# Reading a nanobody interface on integration host factor subunit alpha

The target is integration host factor subunit alpha from Nitrospirota: MRKMDLANEVFEKTGISKKEASDIVEIILNTLKDTLHAGETVKIAGFGNFVVRSKKLRKGRNPKTGEEIDIAPRRVITFRPSQVFKSYVNQAAVSGTQEGSSQSQSPAV

The starting binder is a nanobody: QLQLVESGGGLVQAGGSMRLSCAASRNIFLLAMGWHRQAPGKQRELVAKIVIVVETYADSVKGRFTISRDNTKNTVYLQMNSLKVEDTAVYYCAAWDFRSREDYWGQGTQVTVSS

Predicted complex (target, then binder):
């Protein structure tokens, strides 16, 4: 699924213009990027959290020479799905194999 | 032009809960919406904002406050749980229109948390 596919889905589901649908997708993605660039957590209800974590300076080894080198600090982005999202992903596995259960169940949070 | 009307404020005991509402006079679909607060003698601070589906929160309210929106009612909510005396402030609804680059403010609603 590409960015253009998201914009088309917004257009089809809401009936707004294709331009407006594209603008919405761009606003969401840019807000995500700008918020994470500032080091702040992005929360999307029923979907999950994007969290920025800092990796500290550490020692590594040059694989060609064997020399010890510094690996620079960096920031990484971690996605943490919501319980609703996890349950949704597991419905296909549970729905295909359920034996007499009325509803799929998720593990405790 | 956009009008914002806050409601739901009042007096509440510490540890209690309260929900603020902000009704907009037109469609909020392409607006960034948020809540700010100003305690006596303090600067106005951002509490929470929602940009379409993206929520962000001040550190002081994370885990206690939840912003949400209902596009069909043109309304944004702030659910405030586990309230503390330091949450006492005038709460303002704010909106920002991405197309016109204009911001709009409500009149504010008083929230008072008693110990």
């Amino acid at each position: 699924m590409r960015k253009m596919d998201l914009a088309n889905e917004v257009f089809e589901k809401t009936g707004i213009s294709k331009k407006e649908a594209s603008d919405i997708v761009e606003i969401i993605l840019n807000t995500l990027k700008d918020t994470l660039h500032a080091g702040e957590t992005v929360k999307i209800a029923g979907f999950g959290n994007f969290v920025v974590r800092s990796k500290k300076l550490r020692k590594g080894r040059n694989p060609k020479t064997g020399e010890e080198i510094d690996i620079a600090p960096r920031r990484v982005i971690t996605f943490r799905p919501s319980q609703v999202f996890k349950s949704y992903v597991n419905q296909a596995a549970v729905s295909g194999t359920q034996e007499g259960s009325s509803q799929s169940q998720s593990p405790a949070v | 032009q956009l009008q914002l009307v806050e409601s739901g404020g009042g007096l509440v005991q510490a540890g209690g809960s309260m929900r603020l509402s902000c009704a907009a006079s037109r469609n909020i679909f392409l607006l960034a919406m948020g809540w700010h607060r100003q305690a006596p003698g303090k600067q106005r601070e951002l509490v929470a904002k929602i940009v379409i589906v993206v929520e962000t929160y001040a550190d002081s309210v994370k885990g206690r406050f939840t912003i949400s929106r209902d596009n069909t009612k043109n309304t944004v909510y702030l659910q405030m749980n586990s309230l503390k005396v330091e949450d006492t402030a005038v709460y303002y609804c704010a909106a920002w229109d991405f197309r016109s680059r204009e911001d709009y403010w409500g009149q504010g609603t008083q929230v008072t948390v008693s110990s």

The target's site has a helical part, with charged Lys19, Glu20 and Asp23 followed by Ile24, Ile27, Ile28, Thr31, Leu32 and Thr35. A loop containing Glu40 leads into a strand formed by Val42, Lys43 and Ile44.

Every structure and binding effect here is computed rather than measured. Residues are numbered sequentially along each chain, without an antibody scheme, and each design is made from the best design so far.

## CDR1 and CDR3 beside the helix

The binder's Arg99, in CDR3, only grazes the target's Glu20. Is Arg99Pro predicted to lose or gain affinity relative to the starting design?

Result: It loses predicted affinity, so Arg99 stays. No reliable pose emerges. With so little contact to lose, proline's restriction of the loop backbone is a plausible cause.

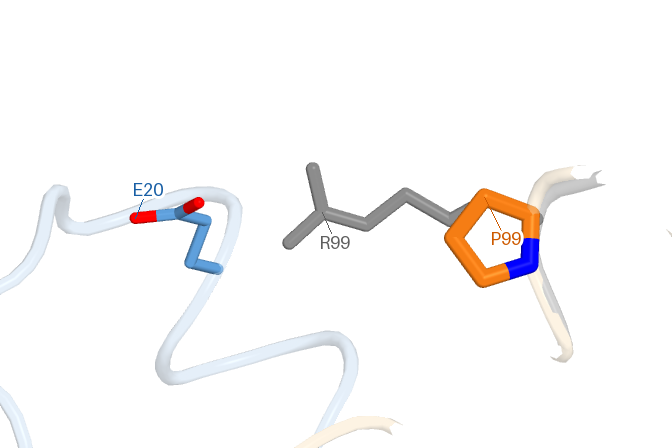
Arg99Pro is overlaid on the earlier pose near target Glu20, with the old side chain gray, the new one orange and the target blue. The close-ups each come from a single predicted structure, whose polar contacts are dashed; the discussion ignores those that don't recur across predictions.

The binder's Leu30, in CDR1, rests against the target's Ile24. Would Leu30Lys be expected to bind more weakly or more strongly?

Result: More strongly, by prediction, and the edit is carried forward. Lys30 forms a salt bridge with target Glu20, and binder Thr56 gains contact with target Glu40. A long, positive side chain probably suits this border between hydrophobic and acidic surface.

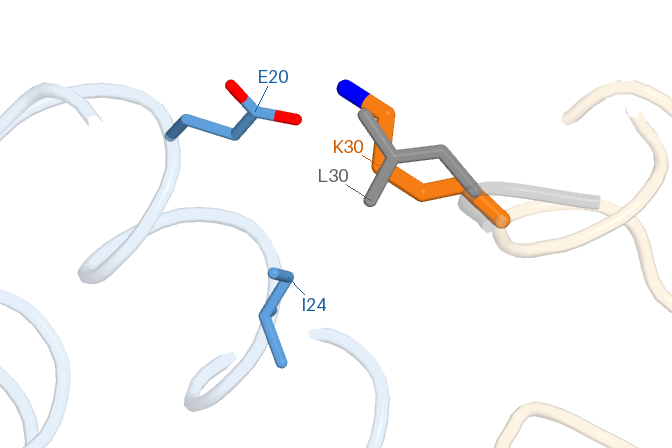
Leu30Lys is shown with target Glu20 and Ile24.

The binder's Lys30 pairs with target Glu20, while its Phe98 lies against target Ile27. How does a design with Lys30Pro and Phe98Leu compare with the best design so far?

Result: It is predicted to bind far more weakly, with no dependable pose, and both edits are dropped. Proline removes the charge and may distort CDR1, but the effects of the two edits cannot be separated.

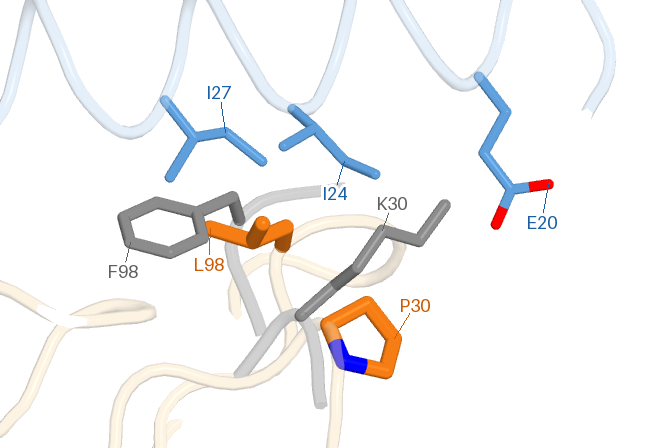
Lys30Pro and Phe98Leu are overlaid on the earlier pose with target Glu20, Ile24 and Ile27.

The binder's Phe29 sets its ring against target Ile24. Does Phe29Ala hurt binding?

Result: Yes, predicted binding suffers badly, and Phe29 stays. The binder cannot be placed with confidence. A methyl group is probably too small to cover Ile24 or support the loop's shape.

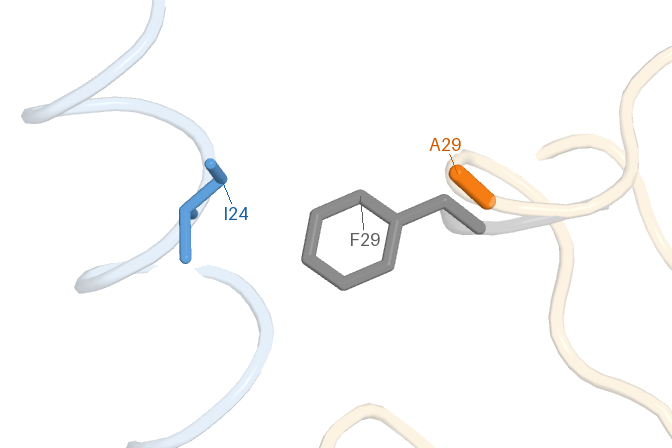
Phe29Ala is overlaid on the earlier pose beside target Ile24.

## CDR2 along the strand

The binder's Glu55 lies against target Lys43, and their backbones share a hydrogen bond. Does Glu55Asp lose or gain affinity?

Result: It loses a great deal of predicted affinity and is set aside, with no convincing pose. Aspartate keeps the charge but is one carbon shorter, so reach may matter, as may its lower preference for a strand conformation.

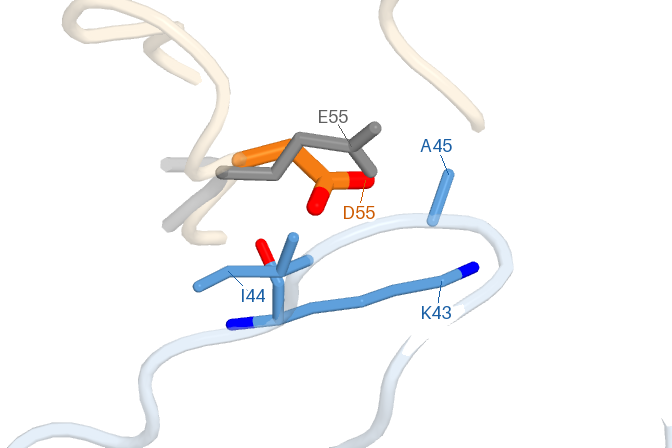
Glu55Asp is overlaid on the earlier pose with target Lys43, Ile44 and Ala45.

Glu55Leu gives the same binder position, beside target Lys43, a hydrophobic side chain. Would binding be weaker or stronger?

Result: Much weaker in the prediction, so Glu55 remains. Again the pose is uncertain. Leucine can still offer a backbone hydrogen bond, which suggests that glutamate's combination of length and charge matters too.

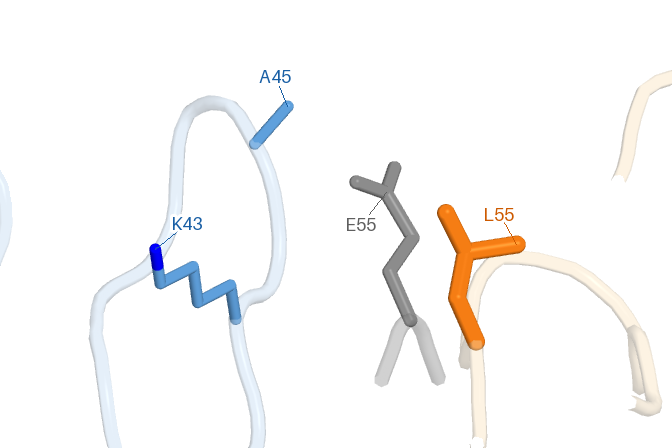
Glu55Leu is shown with target Lys43 and Ala45.

In the best design so far, the binder's Val54 touches target Thr31 and Val42. How does Val54Leu bind by comparison?

Result: It is predicted to bind more tightly and becomes the best design so far. Leu54 keeps those contacts and also reaches target Ile28, Leu32 and Ile44, while binder Lys30 gains a salt bridge with target Asp23. The longer side chain appears to fill the hydrophobic space between helix and strand.

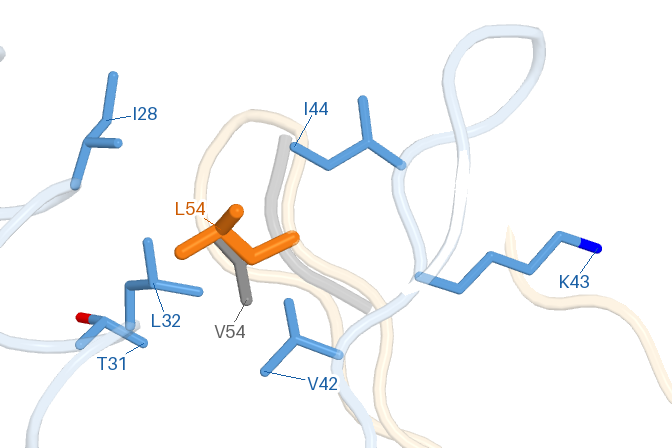
Val54Leu is shown among target Ile28, Thr31, Leu32, Val42, Lys43 and Ile44.

## The rim at CDR1 and CDR3

The binder's Phe29 and Phe98 contact target Ile24 and Ile27, respectively. Do Phe29Leu and Phe98His together hurt binding?

Result: No, they are predicted to help, and both are kept. Yet Leu29 only brushes Ile24, His98 has no lasting target contact, and binder Thr56 loses touch with target Glu40. The contacts do not explain the gain, and neither edit can be credited alone.

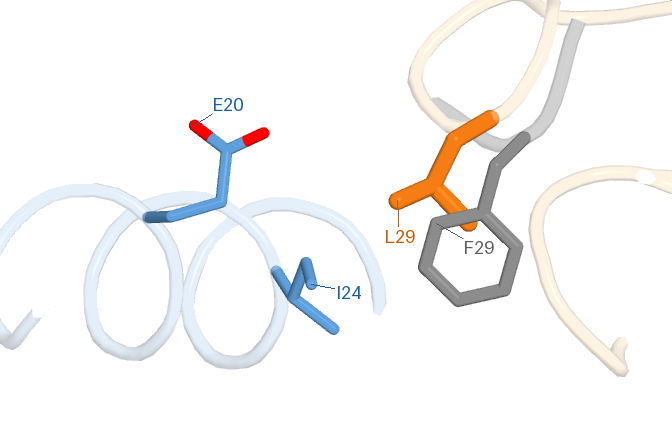
Phe29Leu is shown with target Glu20 and Ile24.

The binder's Asp103, in CDR3, makes no consistent contact with the target. Does removing its charge with Asp103Asn lose or gain affinity?

Result: Neither, as predicted affinity is about the same, and Asp103 stays. Asn103 also remains off the target. Elsewhere, binder Thr56 meets target Glu40 and binder Arg99 forms a salt bridge with target Asp23, without evident benefit.

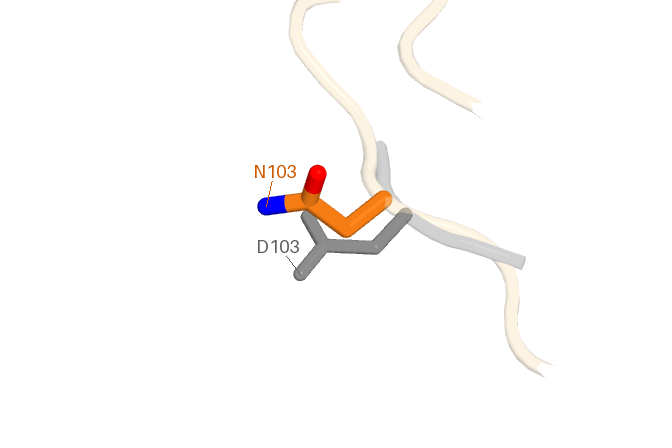
Asp103Asn is shown with no target residue close enough to draw.

The binder's Arg99 now sits near target Lys19, another positive charge. Would Arg99Ser bind more weakly or more strongly?

Result: Probably neither; the predictions are roughly equal, and Arg99 is retained. Ser99 has no persistent target contact, so the repulsion it removes seems minor. Tolerance of serine also supports the idea that proline's problem here is its backbone.

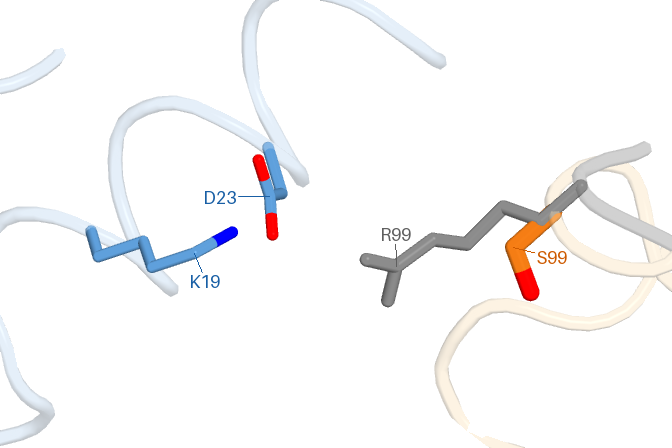
Arg99Ser is shown with target Lys19 and Asp23.

## The hydrophobic patch and its surroundings

The binder's Leu54 nestles among target Ile28, Thr31, Leu32, Val42 and Ile44. How does Leu54Phe compare with the best design so far?

Result: Its modelled binding is far weaker, with no trustworthy pose, so Leu54 stays. The space that favors leucine over valine may be too tight for a rigid aromatic ring.

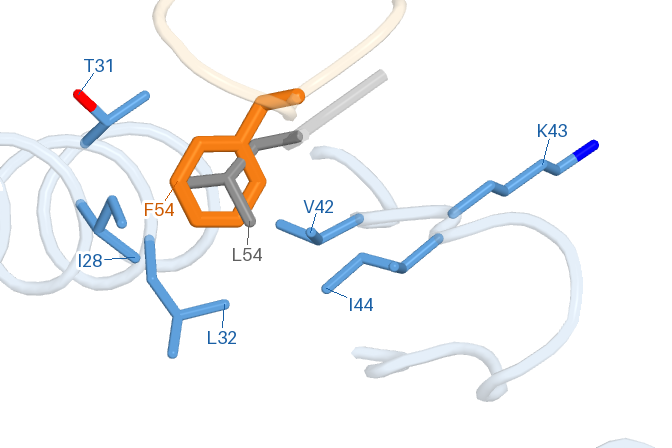
Leu54Phe is shown among target Ile28, Thr31, Leu32, Val42, Lys43 and Ile44.

The binder's Ile52 lies across target Ile24, Ile27 and Ile28. Does Ile52Trp hurt binding?

Result: Yes, it hurts predicted binding and is dropped. Trp52 keeps Ile24 and Ile28 but loses Ile27, although binder Arg99 gains a salt bridge with target Asp23. A broad, flat ring probably meshes less well with these branched side chains.

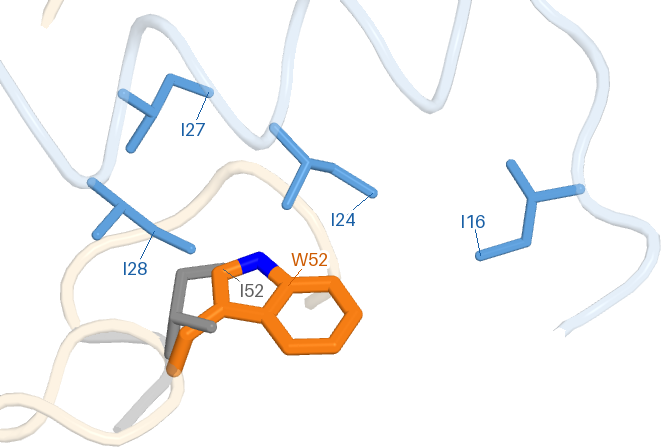
Ile52Trp is shown with target Ile16, Ile24, Ile27 and Ile28.

The binder's Ala32, in CDR1, has no stable contact with the target. Does Ala32Gly lose or gain affinity?

Result: Neither a clear gain nor a clear loss is predicted, and Ala32 stays. Gly32 likewise sits clear of the target, so the methyl group seems dispensable. Binder Leu29, Thr56 and Arg99 pick up contacts with target Ile24, Glu40 and Asp23, respectively, a reminder that added contacts need not improve a design.

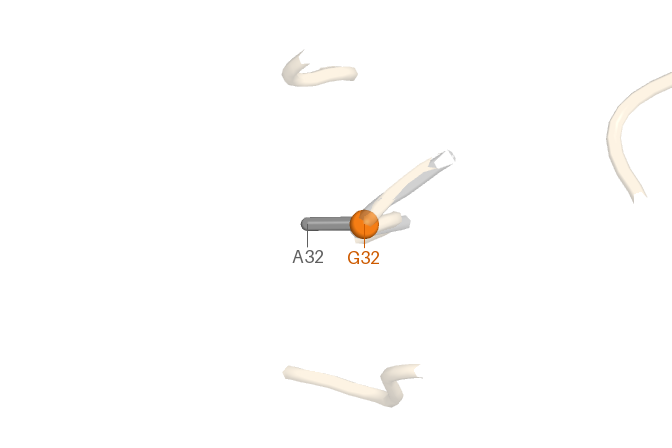
Ala32Gly is shown with no target residue near enough to draw.

Back in CDR2, the binder's Val51 leans on target Thr31. Would Val51Ile bind more weakly or more strongly?

Result: Far more weakly, the prediction says, so Val51 is kept. No pose is secure enough to show why, but there may be no room for even one extra carbon, either against the helix or within the binder.

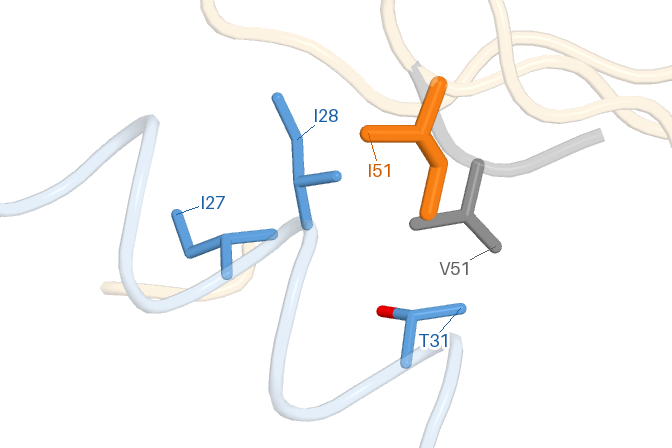
Val51Ile is shown with target Ile27, Ile28 and Thr31.

The binder's Val53 touches Ile44 on the target's strand. How does Val53Tyr bind compared with the best design so far?

Result: It is expected to bind much more weakly and is discarded. Its placement is unresolved. Tyrosine may crowd the site or push a hydroxyl group into nonpolar surroundings.

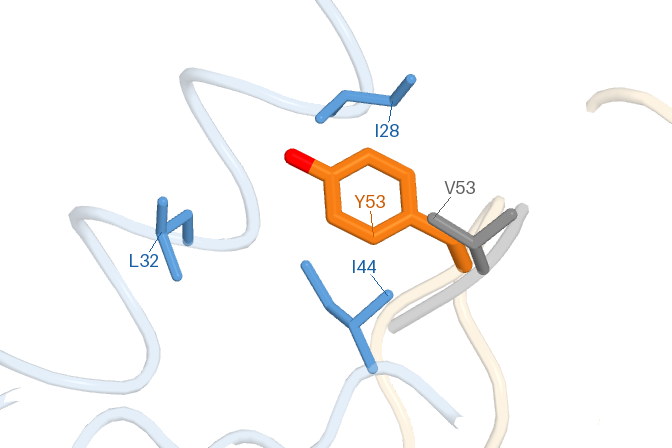
Val53Tyr is overlaid on the earlier pose with target Ile28, Leu32 and Ile44.

The binder's Val53 meets target Ile44, and its Leu54 spans the target's helix and strand. Do Val53Ala and Leu54Ile together hurt binding?

Result: Yes, computed binding falls, and neither edit is kept. Ala53 only skims target Lys43 and Ile44, while Ile54 touches the same residues as Leu54. Lost packing at position 53 is a plausible cause, though the altered branching at 54 could also contribute.

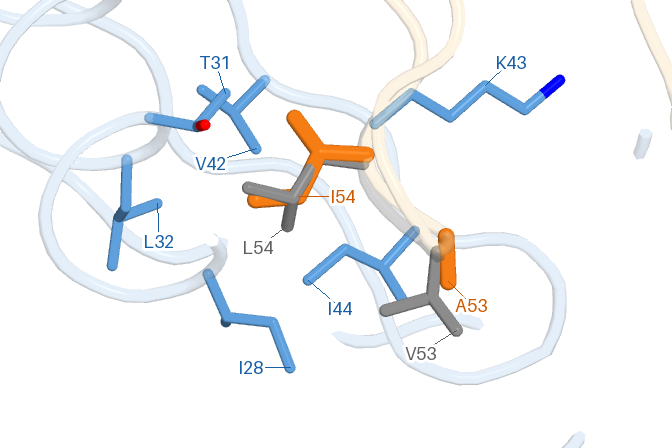
Val53Ala and Leu54Ile are shown with target Ile28, Thr31, Leu32, Val42, Lys43 and Ile44.

## The whole interface

The best design overall carries Phe29Leu, Leu30Lys, Val54Leu and Phe98His: QLQLVESGGGLVQAGGSMRLSCAASRNILKLAMGWHRQAPGKQRELVAKIVIVLETYADSVKGRFTISRDNTKNTVYLQMNSLKVEDTAVYYCAAWDHRSREDYWGQGTQVTVSS

It is predicted to bind far better than the starting design, with moderate confidence in the modelled interface.

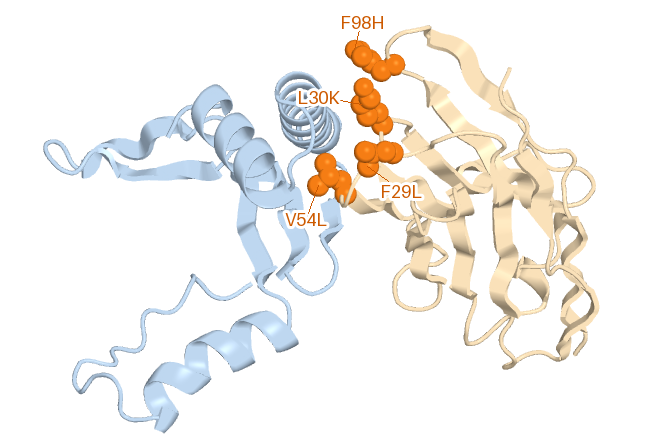
The final complex is shown with the target pale blue, the binder pale orange and the side chains that differ from the start as orange spheres.

What, then, does this target want from a binder? The predictions favor a CDR2 with closely fitted aliphatic side chains: Val51 on target Thr31, Ile52 across the helix's isoleucines, Val53 on target Ile44, and Leu54 between helix and strand. Charged binder residues flank this patch, with Lys30 reaching target Glu20 and Asp23, and Glu55 lying along target Lys43, backbone to backbone.

At the binder's rim, the predictions favor Leu29 and His98 as a pair, and are indifferent to glycine at 32, serine at 99 and asparagine at 103. They argue against aromatic residues at 52 to 54, isoleucine at 51, aspartate or leucine at 55, alanine at 29 and proline at 99.